# Reading a Charged Helical Surface: Substitutions in a Nanobody Interface

Some protein surfaces offer a binder no broad greasy patch to settle on. This one is made mostly of helices that crowd acidic and basic side chains together, with only small islands of hydrophobic surface between them. A binder has to match each charge with its opposite, avoid setting like against like, and still bury enough nonpolar surface to hold on.

The target is a polymerase beta nucleotidyltransferase domain-containing protein from bacteria, and the binder is a nanobody. Every complex here is a computed model, and every verdict on binding is read from such models; nothing has been measured. Residues are numbered sequentially along each chain, not by an antibody scheme.

Target sequence: MGLEIIREVYKKKAEEGERLRLKTIEDTFEAIQRLREEVPFQEAYLFGSVTETYQFGTSSDIDIAFKGLDRDRLFFAVSFLSRYLERDVNVVHIEGIDFKDKILKEGMRWKKE

Starting nanobody: QVQLVESGGGLVQAGGSLRLSCTASGYIPSIYIMAWYRQAPGKERELVAAITKNGVTHYADSVKGRFTISRDNTKNTVSLQMDSLKPEDTAVYYCNAYTRRRPGGDDEDFWGQGTQVTVSS

Folding the sequences together gives this model.
């Protein structure tokens, strides 16, 4: 098996990973839209590996930051999103994190439909 | 069900530009991702660029900075502006749509017939 075949396999794997990342972004936005029908919040942002080219894979968690999500509804939100996405979801309140500015600058903002 | 019609291919000299367009028609479920793939003779089909319905993009490293993908969700049209073309960009370019089947169903890929792009030295 030559080096060119090996390079093509890695390239194909990277393309498949990017398709998975893009699909996961869209599924996550849809899951957040469905969550909004059950639970109020003001804003939501995707961050972490799902937003970074070539950094997302089949074992990656999905990181979501909310503004205005009631703390009493946090476990409902995590459970709802994890079931919809069939993947581990980490949820943070944007107001309570030290890296708020990075998420606001580099995150992908959910847009209400 | 979904039919994809590409246009805009042709022959162009190196350094030139082309704009590809693709329109989805027929029964159109929600289209998550529209993309352009290409296949040169003797090579596997490769992803060139993709765009989601929310405007998130991806570009292959070989085309980054030279190609621009854009999407009009109201017309279900995706375009690929190809600038600074090189002979290595010569290929058949295929439009791809990734859709959610009806509620409760699996997702599906749809492919266009392809349009030839030839970049001469």
């Amino acid at each position: 098996m030559g080096l060119e075949i090996i390079r093509e396999v890695y390239k194909k794997k990277a393309e498949e990973g990017e398709r998975l990342r893009l699909k996961t972004i869209e599924d996550t936005f849809e899951a957040i839209q469905r969550l909004r029908e059950e639970v109020p919040f003001q804003e939501a942002y995707l961050f972490g590996s799902v937003t970074e080219t070539y950094q997302f894979g089949t074992s990656s968690d999905i990181d979501i930051a909310f503004k205005g999500l009631d703390r009493d509804r946090l476990f409902f939100a995590v459970s709802f999103l994890s079931r919809y996405l069939e993947r581990d979801v980490n949820v943070v309140h944007i107001e309570g994190i030290d890296f708020k500015d990075k998420i606001l600058k580099e995150g992908m903002r959910w847009k209400k439909e | 069900q979904v039919q994809l019609v590409e246009s805009g291919g042709g022959l162009v000299q190196a350094g030139g530009s082309l704009r590809l367009s693709c329109t989805a028609s027929g029964y159109i479920p929600s289209i998550y991702i529209m993309a352009w793939y290409r296949q040169a003779p003797g090579k596997e089909r490769e992803l060139v660029a993709a765009i989601t319905k929310n405007g998130v993009t991806h570009y292959a490293d070989s085309v980054k900075g030279r190609f621009t993908i854009s999407r009009d969700n109201t017309k279900n049209t995706v375009s690929l502006q190809m600038d600074s073309l090189k002979p290595e960009d010569t290929a058949v370019y295929y439009c791809n749509a990734y859709t959610r089947r009806r509620p409760g169903g699996d997702d599906e890929d749809f492919w266009g017939q392809g349009t030839q792009v030839t970049v001469s030295s």

On the target, K11, R19 and K23 supply positive charge, while E8, E15, E18, E26, D27 and E30 supply negative charge. L22, I25, F29 and M108 form the nonpolar islands. The starting nanobody meets R19 with D109, K23 with D107, D27 with R100 and K11 with E46. Its CDR1 and CDR2 cover L22 and its neighbors. Each candidate below changes the running best, which at first is this starting design.

## 1. D109Y

The first substitution replaces an aspartate in CDR3 with tyrosine. Computed binding goes down sharply, so the starting design remains the running best. D109 forms a salt bridge with the target's R19; with Y109, the model finds no reliable placement at the site. A likely reason is that tyrosine is larger and carries no negative charge to pair with the arginine.

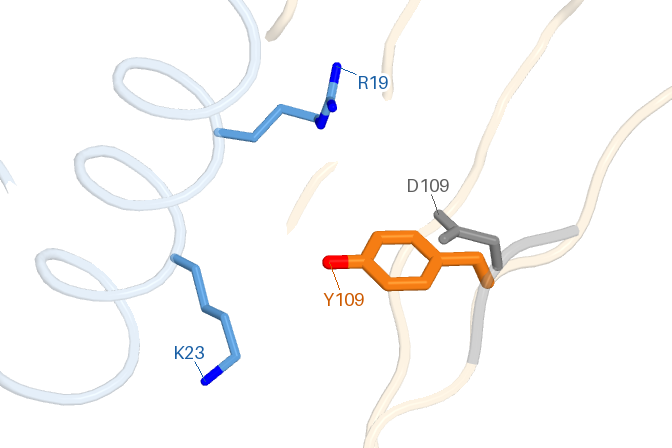
Close-up of D109Y, with the old side chain gray, the new one orange, and target residues R19 and K23 blue. Dashes in these pictures mark polar contacts in a single prediction; the discussion ignores those that don't recur across predictions.

## 2. Y32L

In CDR1, Y32 becomes leucine. The candidate is predicted to bind better and becomes the running best. Y32 hydrogen-bonds to the target's E30; L32 gives that up and makes only slight contact with E26 and D27. The gain is not obvious from these contacts, since a polar partner is lost and little visibly replaces it.

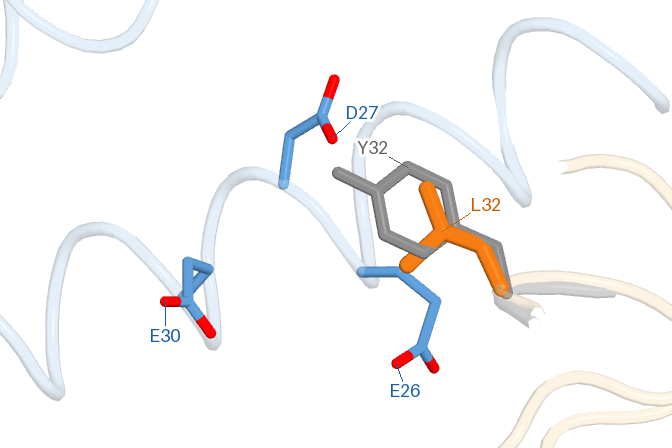
Close-up of Y32L near target residues E26, D27 and E30.

## 3. Y59G

Y59, at the CDR2 end of the interface, is cut back to glycine. Predicted binding is essentially unchanged, and the running best is kept. The tyrosine only grazes the target's Y54, and G59 has no lasting contact at all. The removed side chain probably contributes little to the modelled interface.

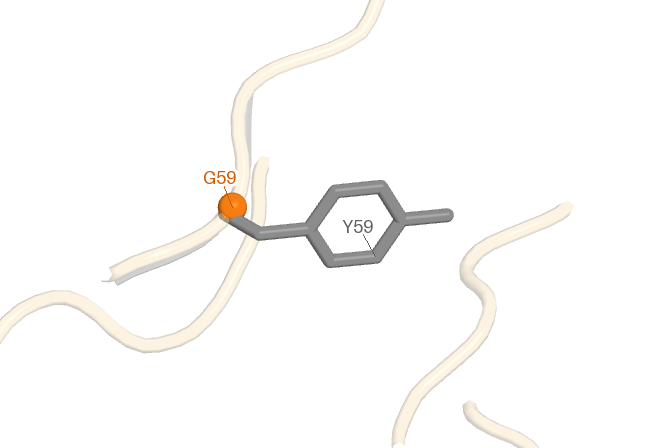
Close-up of Y59G, showing the tyrosine and the glycine that replaces it.

## 4. K53W

This substitution puts tryptophan in place of a CDR2 lysine. Predicted binding is heavily reduced, and the candidate is set aside. K53 forms a salt bridge with the target's E113, whereas the W53 variant has no dependable modelled pose. Tryptophan is bulky and uncharged, so it cannot replace the lysine's attraction to an acid.

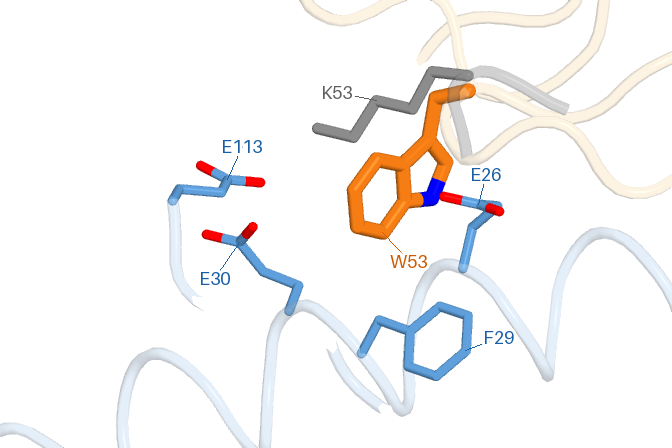
Close-up of K53W, with the variant laid onto the earlier design's pose, near target residues E26, F29, E30 and E113.

## 5. D109Y, now beside L32

The tyrosine substitution at D109 returns, this time in the running best that carries L32. Once more the candidate is predicted to bind far worse, and it is not carried forward. D109 still pairs with R19 in this background, and Y109 again leaves the complex without a trustworthy pose. The leucine in CDR1 does not appear to make up for the missing charge.

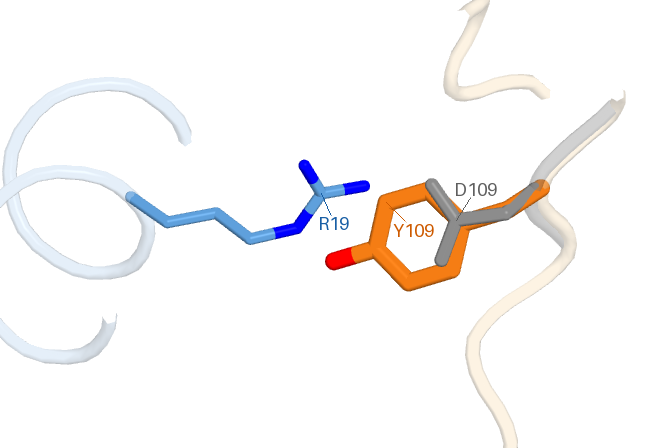
Close-up of D109Y in the L32 background, with the variant laid onto the earlier design's pose, near target residue R19.

## 6. D109S

Here the same aspartate becomes serine, which is small and polar. Computed binding drops steeply, leaving the running best in place. The salt bridge to R19 goes, and the model cannot settle the variant on the site. Since serine is not bulky, size alone is unlikely to explain the failures at this position; loss of the negative charge fits both variants.

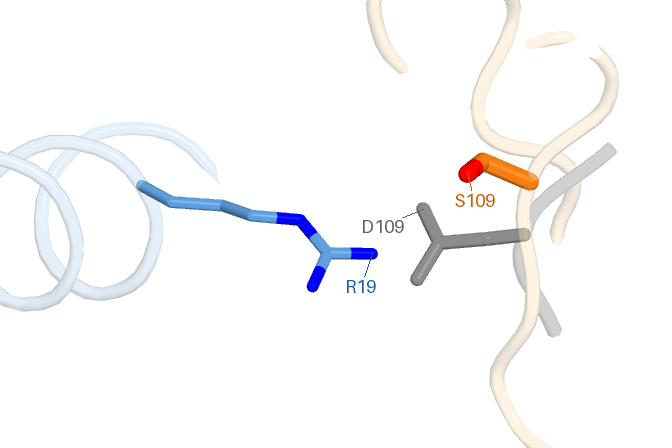
Close-up of D109S near target residue R19.

## 7. N54G

A CDR2 asparagine, N54, is replaced by glycine. The candidate is predicted to bind much worse and is dropped. N54 hydrogen-bonds to the target's E26 and lies against both E26 and F29; with G54 the predicted placement is no longer reliable. Glycine has no side chain to fill that space, and it may also loosen the loop.

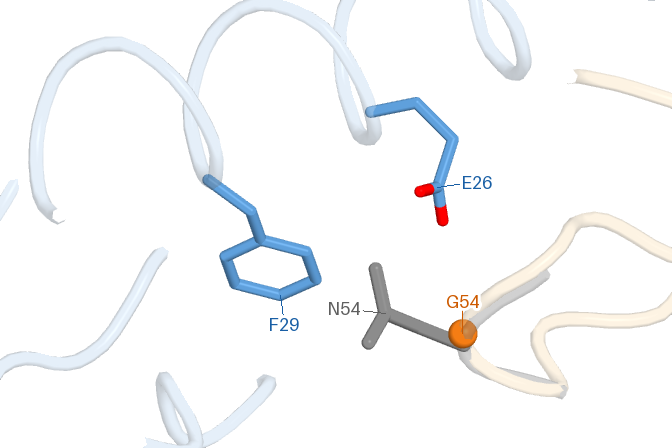
Close-up of N54G near target residues E26 and F29.

## 8. Y98I

In CDR3, Y98 becomes isoleucine. Predicted binding is improved, and this candidate is the new running best. Y98 rests on R19 and K23, while the smaller I98 touches only R19. Elsewhere, R100 gains a salt bridge with E30, and D107 now packs against K23. The shorter side chain may let neighboring CDR3 residues reach their charged partners more fully.

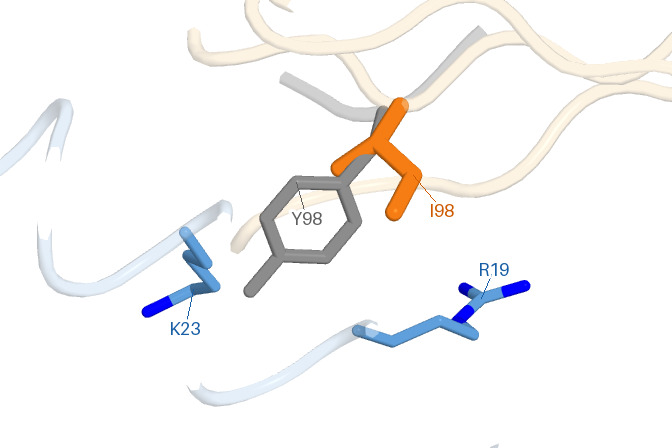
Close-up of Y98I near target residues R19 and K23.

## 9. R100N

The next substitution turns a CDR3 arginine into asparagine. Computed binding goes down, so R100 stays. In the running best, R100 forms salt bridges with D27 and E30, although it also sits near the like-charged K23. N100 has no steady contact with the target, and the hydrogen bond between the binder's Y37 and R19 disappears too. Losing a positive charge that faces two acids plausibly outweighs any relief from K23.

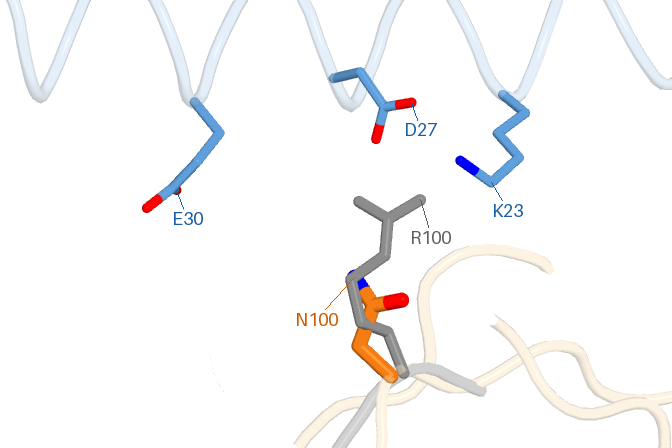
Close-up of R100N near target residues K23, D27 and E30.

## 10. N54A + I98T + D109T

Three substitutions arrive together: alanine at N54 in CDR2, and threonine at both I98 and D109 in CDR3. The combination is predicted to bind better and becomes the running best. A54 keeps a hydrogen bond to E26 through its backbone and still packs against F29. T98 replaces nonpolar contact with a hydrogen bond to R19. T109 has no steady contact, so the old salt bridge is gone, but the framework residue L47 now packs against R19. The new contacts around R19 may offset that loss, though the shares of the three changes cannot be separated.

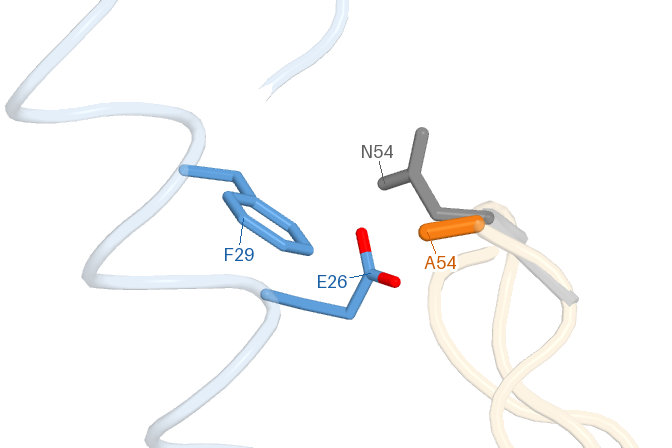
Close-up of N54A, one of the three substitutions, near target residues E26 and F29.

## 11. N96Y

N96, at the start of CDR3, becomes tyrosine. Predicted binding is greatly reduced, and the running best stands. N96 hydrogen-bonds to R19, but Y96 merely brushes it. T98 loses its hydrogen bond to R19 and L47 its packing there, while E44 gains contact with K12. The larger ring probably disturbs the group of residues gathered around R19.

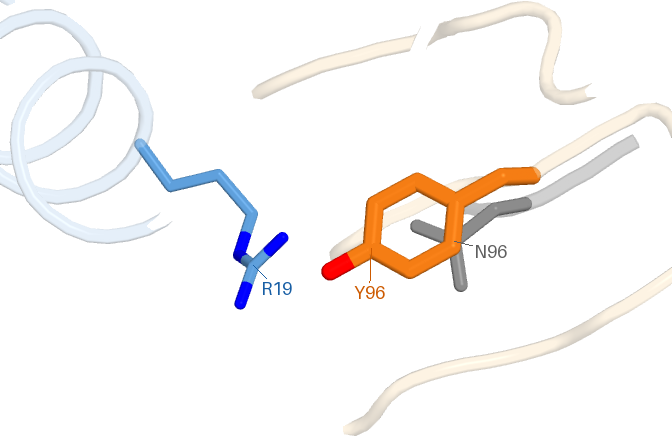
Close-up of N96Y near target residue R19.

## 12. G104R

This substitution gives a CDR3 glycine the long, charged side chain of arginine. Computed binding falls a long way, and the change is not kept. G104 makes backbone hydrogen bonds to the target's E30 and Y84. R104 instead packs on Y84 and E86 and forms a salt bridge with E86, while D61 loses its hydrogen bond to Y54. A new charge pair does not rescue the candidate, perhaps because the bulky side chain shifts the loop.

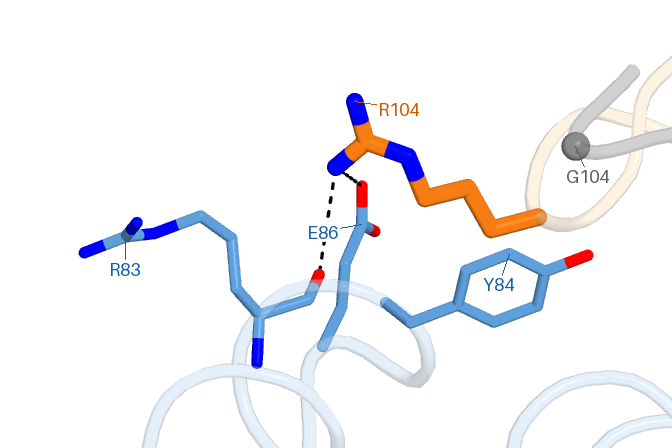
Close-up of G104R, with the old binder laid onto the new pose, near target residues R83, Y84 and E86.

## 13. L32N

The CDR1 leucine at position 32 is exchanged for asparagine. The candidate is predicted to bind far worse, so L32 remains. L32 has only marginal contact with E26, yet N32 leaves the model without a convincing pose. So slight a contact does not explain so large a drop.

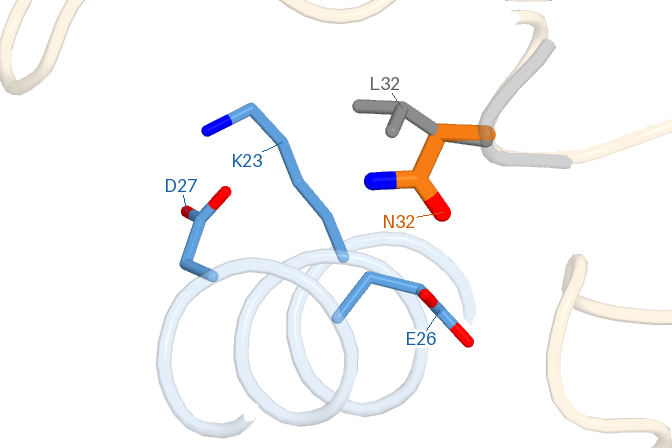
Close-up of L32N, with the variant laid onto the earlier design's pose, near target residues K23, E26 and D27.

## 14. A50V

A50, in CDR2, grows into valine. Predicted binding is strongly reduced, and the alanine is retained. A50 lightly touches L22, and V50 packs on it more fully. E44 also gains a salt bridge with K12, and H58 gains contacts with E15. Yet I33 loses its packing on L22, and E46 its packing on K11. The added bulk probably pushes neighboring residues out of place.

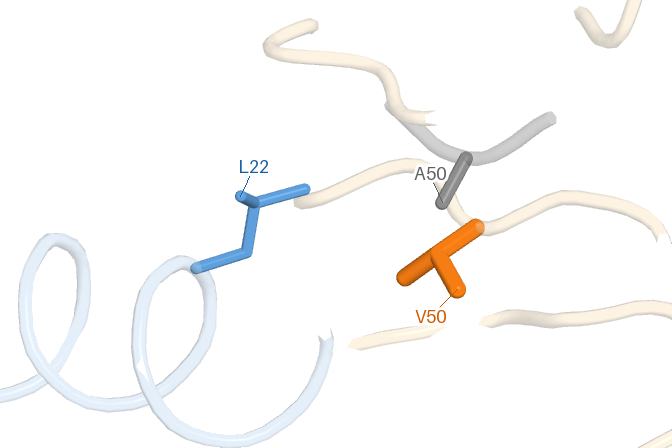
Close-up of A50V near target residue L22.

## 15. T52Y + K53N + H58K

Three CDR2 substitutions come at once: tyrosine at T52, asparagine at K53 and lysine at H58. Computed binding plunges, and none is adopted. T52 packs on L22 and E26 and hydrogen-bonds to E26; K53 reaches E26 through its backbone; H58 hydrogen-bonds to E18 and packs on E18 and Y54. The variant has no reliable pose, so all these contacts are in doubt, and the blame cannot be divided.

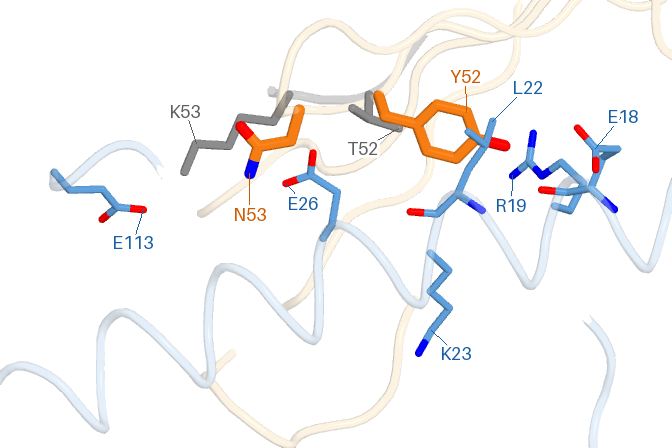
Close-up of T52Y and K53N, with the variant laid onto the earlier design's pose, near target residues E18, R19, L22, K23, E26 and E113.

## 16. Y59N

Y59 is changed again, now to asparagine. This candidate is predicted to bind much worse, and the tyrosine stays. Y59 just touches Y54, and N59 has no steady contact. E44 gains packing on K12, and K53 gains a salt bridge with E113, so the listed contacts do not explain the decline.

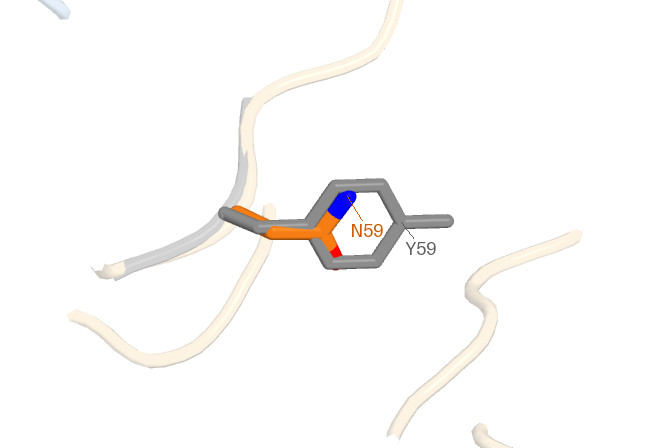
Close-up of Y59N, comparing the tyrosine with the asparagine that replaces it.

## 17. I33Q

In CDR1, I33 becomes glutamine. Predicted binding is sharply reduced, and I33 is kept. The isoleucine packs on L22 and the nonpolar part of K23, while the Q33 variant has no pose the model can support. A polar side chain is probably a poor match for leucine.

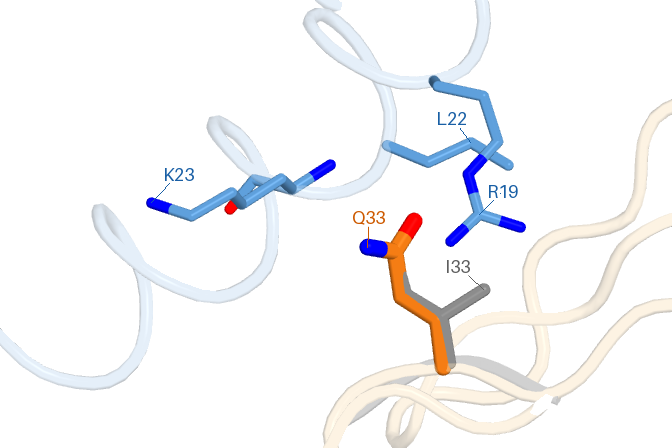
Close-up of I33Q, with the variant laid onto the earlier design's pose, near target residues R19, L22 and K23.

## The design that emerges

The overall best is the candidate from section 10, which carries Y32L, N54A, Y98T and D109T relative to the start. Its predicted binding is far better than that of the starting nanobody, and its modelled interface is confident.

Final nanobody: QVQLVESGGGLVQAGGSLRLSCTASGYIPSILIMAWYRQAPGKERELVAAITKAGVTHYADSVKGRFTISRDNTKNTVSLQMDSLKPEDTAVYYCNATTRRRPGGDDETFWGQGTQVTVSS

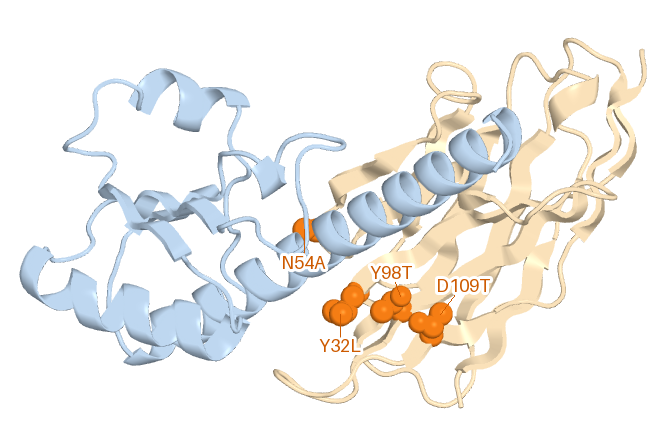
The whole final complex, with the target pale blue, the binder pale orange, and side chains that differ from the start as orange spheres.

## What this target wants from a binder

The predictions favor a nonpolar residue at position 33, against L22, and a small one at position 50 beside it. At position 32, leucine is favored over both tyrosine and asparagine, although the contacts do not say why.

Acidic partners suit the target's basic residues: E46 meets K11, and D107 meets K23. R100 should stay positive, facing D27 and E30. Around R19, the final model relies on hydrogen bonds from Y37, N96 and T98 and on packing by L47. Position 109 calls for caution: tyrosine and serine fail there as single changes, while threonine appears only in a successful combination.

In CDR2, T52, V56 and H58 cover L22, E26, E18 and their neighbors. Position 54 seems to need at least a small side chain, since glycine fails, though alanine is seen only alongside other changes. Tryptophan at position 53 is best avoided. Position 59 tolerates glycine in an early background, but asparagine fails in a later one, so it is not freely changeable.

Finally, bulk is a risk where the loops fit closely, as at N96, A50 and G104. At the last two, new contacts appear even as predicted binding collapses: a contact gained is worth little if it disrupts those around it.